# Single-residue changes in a minibinder against a Nocardiopsis TetR-family regulator

Target, a TetR-family transcriptional regulator from Nocardiopsis: MSEPRVELVRSWRGTPPRERQETRRRQLLEAGLEVFGSEGFRAATVGRICREAALTNRYFYEHFSDREAALRAVYDGLVEEAFQRVAETLRGGDGPLEARVMAAVDTYLSFSMEDPRRPRVISVESVGVNPAMEAHRRGVRHRMADLFAQEYRRSVRAGTAVDRPFDKQALALVGAANELVIDWVLSDRSRTREELSEDMAGVFVPVLRERRTS

Starting design, a 91-residue minibinder: MDPFTEDELDALLALALFLANSENAGGGPARKRRARRLADALVVDGDGDPAEVLAEFADILAEIDDEADRSDDPDYRDVRDGVREVVRRRR

Folding the sequences together gives this model.
Amino acid sequence: MSEPRVELVRSWRGTPPRERQETRRRQLLEAGLEVFGSEGFRAATVGRICREAALTNRYFYEHFSDREAALRAVYDGLVEEAFQRVAETLRGGDGPLEARVMAAVDTYLSFSMEDPRRPRVISVESVGVNPAMEAHRRGVRHRMADLFAQEYRRSVRAGTAVDRPFDKQALALVGAANELVIDWVLSDRSRTREELSEDMAGVFVPVLRERRTS
Amino acid sequence: MDPFTEDELDALLALALFLANSENAGGGPARKRRARRLADALVVDGDGDPAEVLAEFADILAEIDDEADRSDDPDYRDVRDGVREVVRRRR
């Protein structure tokens, strides 16, 4: 017999069942990013997402219970990527805390402005979906704030920052950055990354330089 | 009864998986377990008589029709309508 057996040809001719499930899930998430990030969550039916992915509704429901679950999965993928990029920049940089924080802010701006669908999903379309999503979003904001608070505490231990509570300042700075990106994504988007970075610095730098002690 | 077509399976599985898993579906644990059993029956070759499965879906439609109409989730009506068409065609 000149042809391979069915099992061997199946492995070569097609993705194994687990890899096919992973591929379909990725296709649905990419479609979700496009639909949620360009058309909005309220316009996003399962049918619309499936048409974007070129998949049937059954494949959607094999992976996601509903649109809210798909939105959360898209949101989580974006937030994790943002967190990893920001953390790497913040922890990996040399120099004073202010310079490292502003490099991390610039990293987040690059992430957001490279693909406006990202901040639209993270900061606009995910708002008010349901109570579980709101609680989840609050946890994400605190996780990012904890990243900055940890780096501040390292700088205090190194003798290069004033020893004071910083947890609420970190949370407020995350909120300010989020609001400036929301404003950009909902505008004509004419402001450059450099201009937004300067706007961020106007908020971040005074807070980092505060000299009050506890 | 003839096996379900791919299009019919898509519609039946979509409703069953929505009812089993979505918070937007409503219903209690018993309905979720029933829906999950139906989804499993559709996936496993040789399990379940298609006529019995179809009758189960007809019963579920009767139970959920008003709920789907009142739902704020248009996807609920969409999966309900897909199965309603399968049941109608197989009568």

The site centred on target residues N57, R58, Y61 and E62, all helical. Binder helix 1 lay across this stretch, with A14, L17 and F18 against target Y61, and the following loop reached target S65, D66 and E68. Binder helix 4 touched target V46, N57 and Y61. All structures and binding effects described here were computed, not measured.

## F18R

Binder F18, in helix 1, rested against target Y61. With F18R, predicted binding came out far weaker than for the starting design, and the change was dropped. The mutant could not be placed reliably on the target. A flexible, charged arginine was probably a poor substitute for a phenyl ring in the nonpolar cluster around the tyrosine.

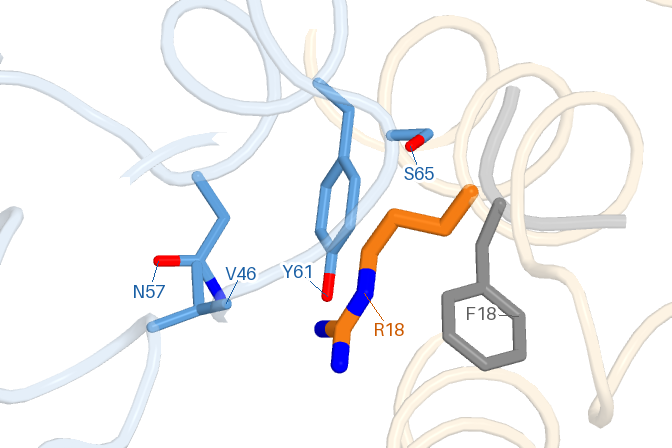
F18R laid onto the earlier design's pose, with the old side chain in gray, the new one in orange and target V46, N57, Y61 and S65 in blue. Here and below, any dashes link polar atoms that lie close in one sampled model; a bond that most other predictions lack is treated as absent in the text.

## N24L

Binder N24, in the loop after helix 1, formed a hydrogen bond with target E68. Modelled binding after N24L was greatly reduced, so asparagine stayed. No dependable bound arrangement emerged. Leucine is similar in size, but its side chain cannot donate a hydrogen bond, which likely made it a poor neighbour for the carboxylate.

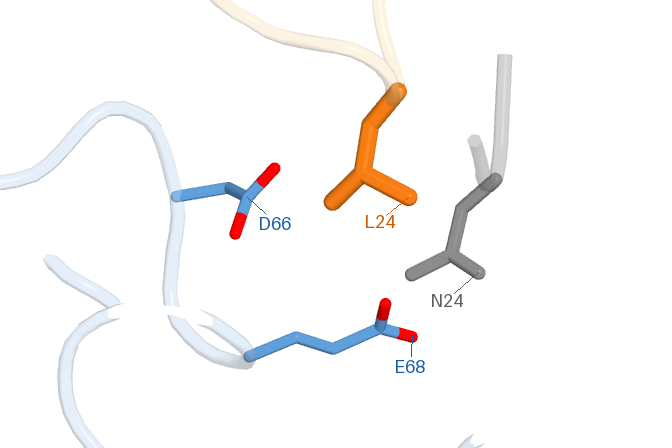
N24L with target D66 and E68.

## L13Y

Binder L13, in helix 1, lay against target R58. In the predictions, L13Y seemed to help binding, and this mutant became the best design so far. The tyrosine touched both R58 and E62 of the target, the binder shifted its position, and binder V43 met target R10. The larger ring may have covered these long charged side chains better while presenting a tip suited to polar surroundings.

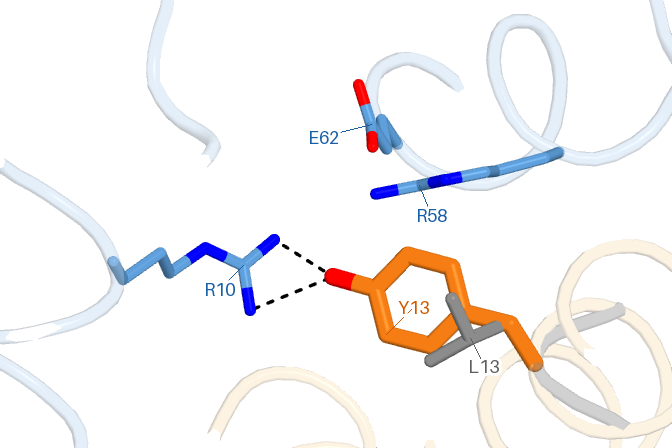
L13Y with target R10, R58 and E62, the old binder laid onto the new pose.

## R37H

Binder R37, in helix 2, had no persistent contact with the target. Introduced into the binder, R37H lowered the predicted affinity and was not kept. Histidine made no lasting contact either, so the interface did not explain the loss.

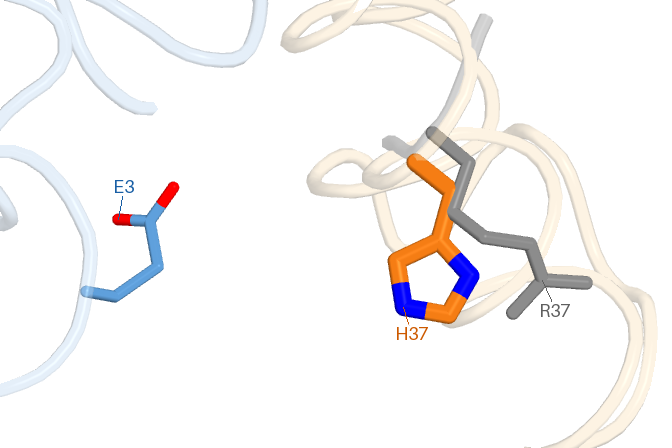
R37H with target E3.

## A41L

Binder A41, also in helix 2, did not steadily touch the target. With A41L, computed binding came out far weaker than for the best design so far, and alanine was retained. The mutant's position on the target was uncertain. The bulkier leucine may have disturbed the packing of the binder's own helices, although no contact showed this.

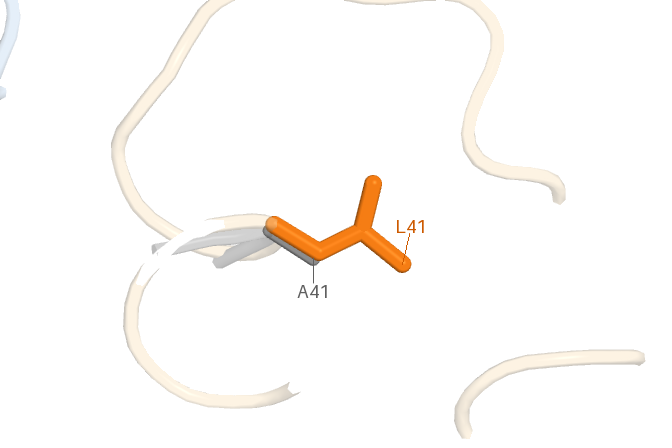
A41L, with no target residue close enough to be drawn.

## V79L

Binder V79, in helix 4, packed against target Y61. Predicted binding after V79L improved, and the change was carried forward alongside L13Y. Leucine touched the same tyrosine, and its longer reach plausibly gave a closer fit. Elsewhere, binder D10 exchanged its salt bridge to target R58 for hydrogen bonds to target T56 and the R58 backbone, which may also have contributed.

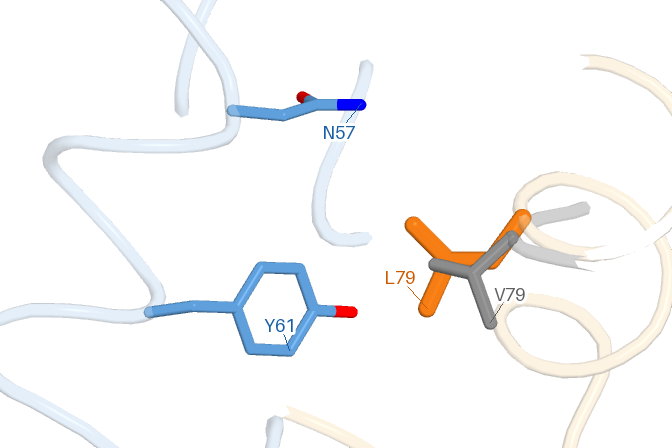
V79L with target N57 and Y61.

## G48Y

Binder G48 sat in a loop with no regular partner on the target. G48Y seemed not to matter for modelled binding and was not adopted. The tyrosine found no partner either, suggesting that the loop had room for a ring but gained nothing from it.

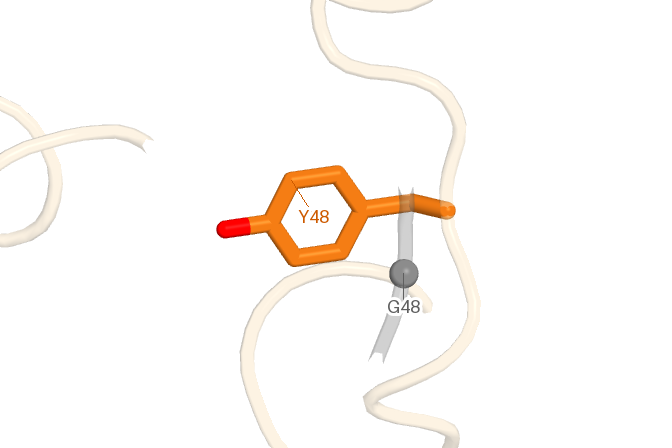
G48Y, with no target residue near enough to be shown.

## V43M

In the best design so far, binder loop residue V43 leaned on target W12. Introducing V43M left the predicted affinity about the same, and valine stayed. Methionine touched target R10 instead, while binder V44 picked up target R13. One set of peripheral contacts had apparently replaced another of similar value.

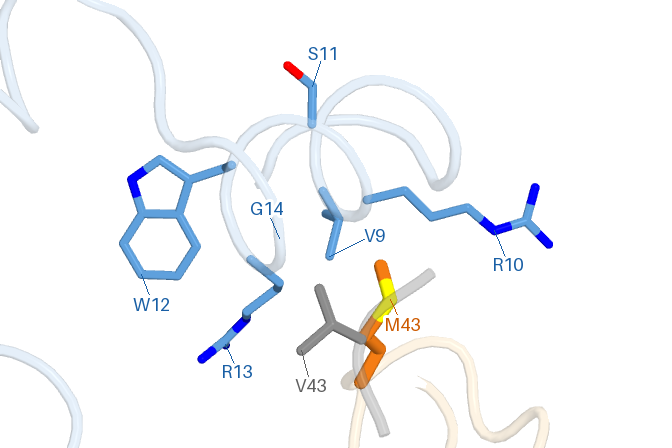
V43M with the target stretch from V9 to G14, including R10, W12 and R13.

## D73Q

Binder D73, in the loop before helix 4, sat close to the similarly charged target E68. With D73Q, predicted binding came out far weaker than for the best design so far, and the change was rejected. Glutamine made no stable target contact. Binder D10 regained its salt bridge to target R58, but binder D75 lost its hold on target T45 and V46. The aspartate may have positioned the start of helix 4, a role that would have outweighed any repulsion.

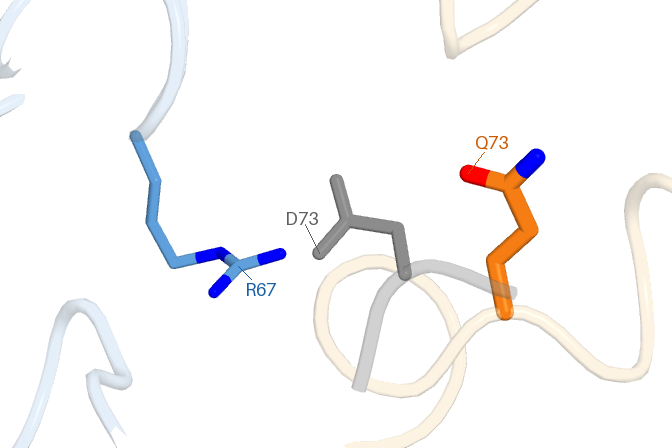
D73Q with target R67.

## F18L

This mutant again replaced binder F18, the helix 1 ring beside target Y61. Computed binding after F18L fell sharply, so phenylalanine remained. The complex could not be modelled with confidence. Because both leucine and arginine fared badly, the position probably needed the size and flat shape of the ring as well as its nonpolar character.

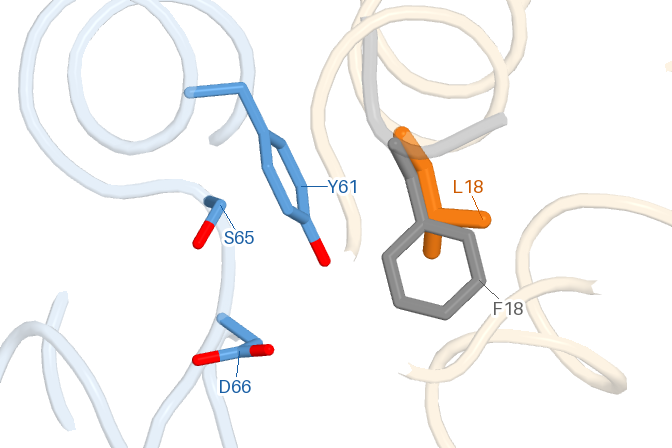
F18L with target Y61, S65 and D66.

## D10Q

Binder D10, in helix 1, lay against target R58 and hydrogen-bonded to its backbone and to target T56. D10Q seemed to hurt predicted binding severely and was discarded. Glutamine touched both residues but made neither hydrogen bond, and binder E6 lost its salt bridge to target R58. A short, negative side chain was likely better suited to accepting these bonds beside an arginine.

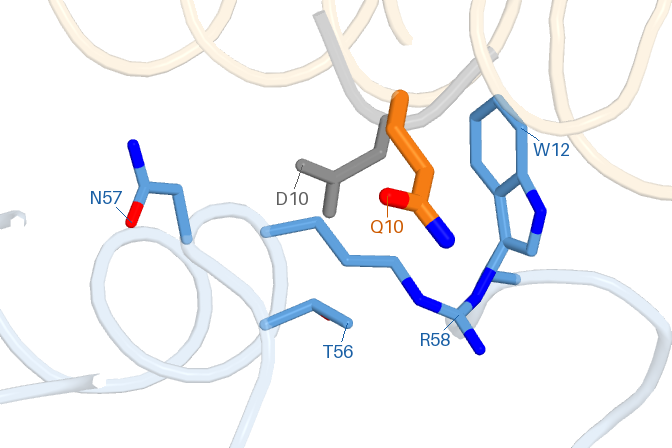
D10Q with target W12, T56, N57 and R58.

## R36E

Binder R36, in helix 2, made no sustained contact with the target. Introduced into the binder, R36E compromised the modelled affinity, and arginine was kept. Glutamate also lacked a steady partner, leaving the result unexplained by contacts. Reversing a charge in an already acidic binder could have upset its internal electrostatics.

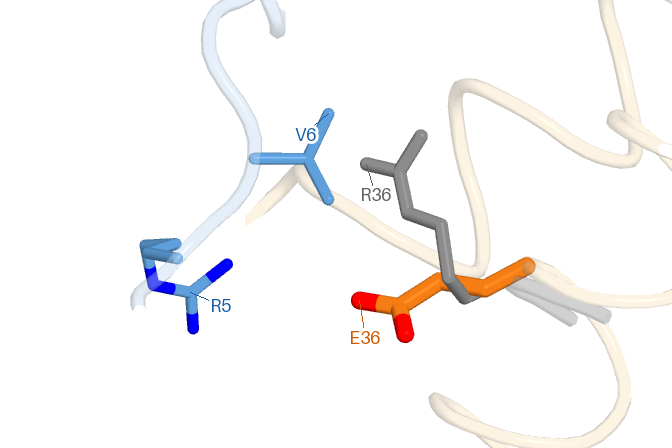
R36E with target R5 and V6.

## A14W

Binder A14, in helix 1, was tucked against target N57 and Y61. With A14W, binding was predicted to be far weaker than for the best design so far, and the mutant was set aside. It had no well-defined placement on the target. The indole was probably too large for a spot where the two proteins approached closely.

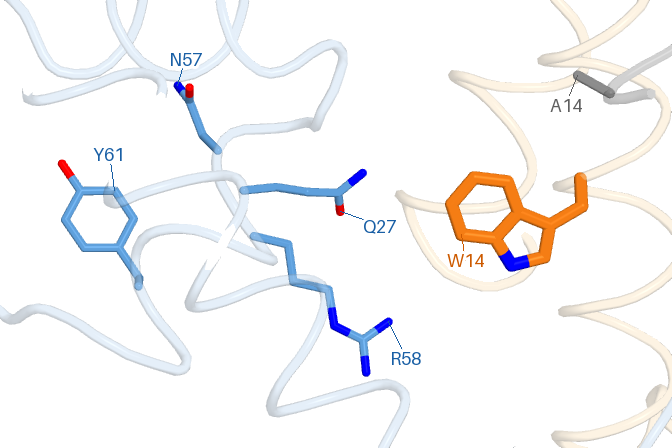
A14W with target Q27, N57, R58 and Y61.

## D75L

Binder D75, in helix 4, touched target T45 and V46 and formed a hydrogen bond with the V46 backbone. Expected binding after D75L was much reduced, so aspartate stayed. No reliable complex was obtained. Leucine presumably left a polar backbone group without a partner, a cost that nonpolar contact could not repay.

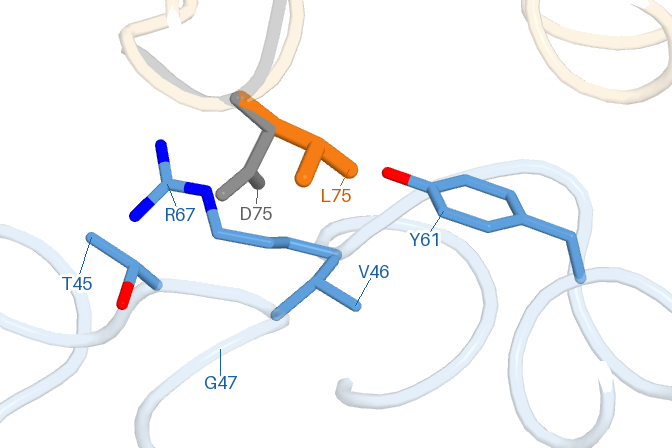
D75L laid onto the earlier design's pose, with target T45, V46, G47, Y61 and R67.

## Y13R

Binder Y13, in helix 1, by now contacted target W12, R58 and E62. Y13R seemed to hurt computed binding, and tyrosine was retained. The arginine still touched target R58 and formed a salt bridge with target E62, but it lost target W12. Binder D10 also replaced binder E6 as the salt-bridge partner of target R58. Since tyrosine outranked both leucine and arginine, broad aromatic packing appeared more useful here than an added charge pair.

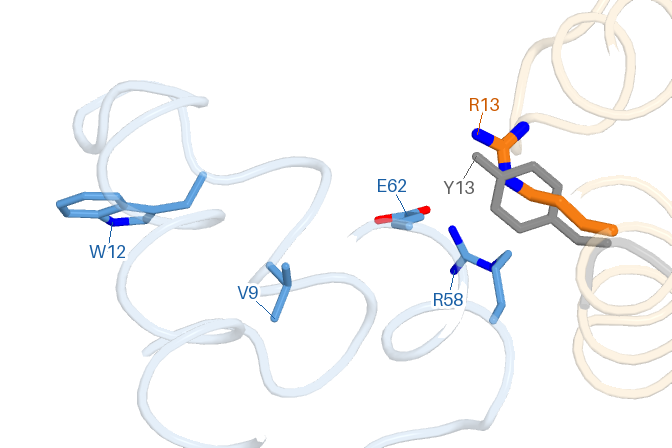
Y13R with target V9, W12, R58 and E62.

## A14S

This change returned to binder A14, whose methyl group faced target N57 and Y61 from helix 1. Introduced into the binder, A14S improved the predicted affinity and joined L13Y and V79L in the best design so far. Serine stayed against target Y61 and added a hydrogen bond to the target R58 backbone. That arginine also gained a hydrogen bond with the backbone of binder E6 and a salt bridge with binder D10. Unlike tryptophan, serine was probably small enough to fit, and it supplied a hydroxyl that alanine lacked.

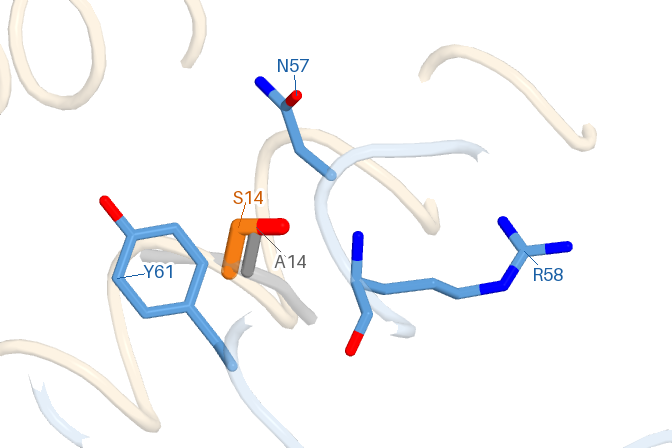
A14S with target N57, R58 and Y61.

## N21Q

Binder N21, at the end of helix 1, rested on target S65. With N21Q, modelled binding came out weaker than for the best design so far, and the change was not kept. Glutamine still touched target S65 and added a hydrogen bond to the target Y61 backbone. However, binder S22 no longer packed against S65, and the backbone of binder E6 lost its bond to target R58. The longer side chain may have gained its bond by nudging the helix out of place.

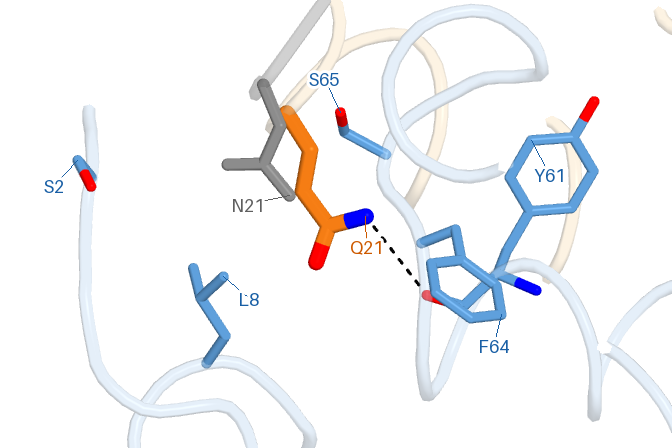
N21Q with target S2, L8, Y61, F64 and S65.

## Final design: L13Y, A14S and V79L

The best design overall had this sequence: MDPFTEDELDALYSLALFLANSENAGGGPARKRRARRLADALVVDGDGDPAEVLAEFADILAEIDDEADRSDDPDYRDLRDGVREVVRRRR

It was predicted to bind far better than the starting design, and its interface was modelled with confidence.

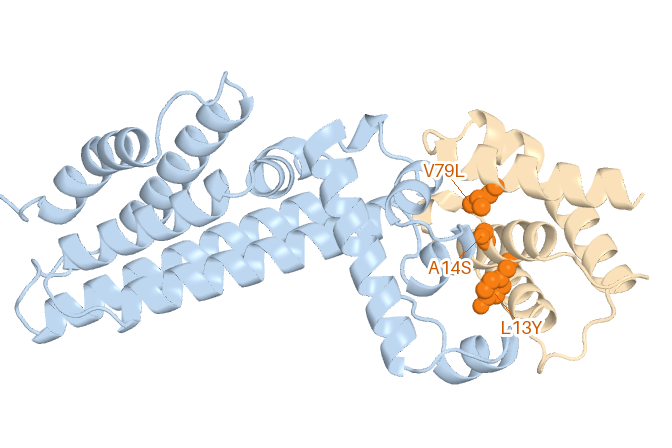
The final complex, with the target in pale blue, the binder in pale orange and the side chains from L13Y, A14S and V79L as orange spheres.

## What the target wanted from a binder

The predictions favored close packing around target Y61, supplied by binder S14, L17, F18 and L79. Among the residues tried, position 18 needed phenylalanine, position 79 preferred leucine to valine, and position 14 needed a small side chain, with serine best. Next to this cluster, tyrosine at binder position 13 spanned target W12, R58 and E62.

Around that core, the predictions favored short polar side chains: binder D10 for target T56 and the R58 backbone, D75 for the target V46 backbone, N24 for target E68 and N21 beside target S65. Binder D73 was worth keeping despite the nearby negative charge.

The changes to avoid were bulk at binder position 14, loss of the rings at 13 and 18, leucine in place of the hydrogen-bonding residues at 24 and 75, and glutamine at 10, 21 or 73. The loop changes at 43 and 48 made little difference, whereas those at 36, 37 and 41 in helix 2 all weakened predicted binding, so a position without steady target contact was not necessarily free to vary.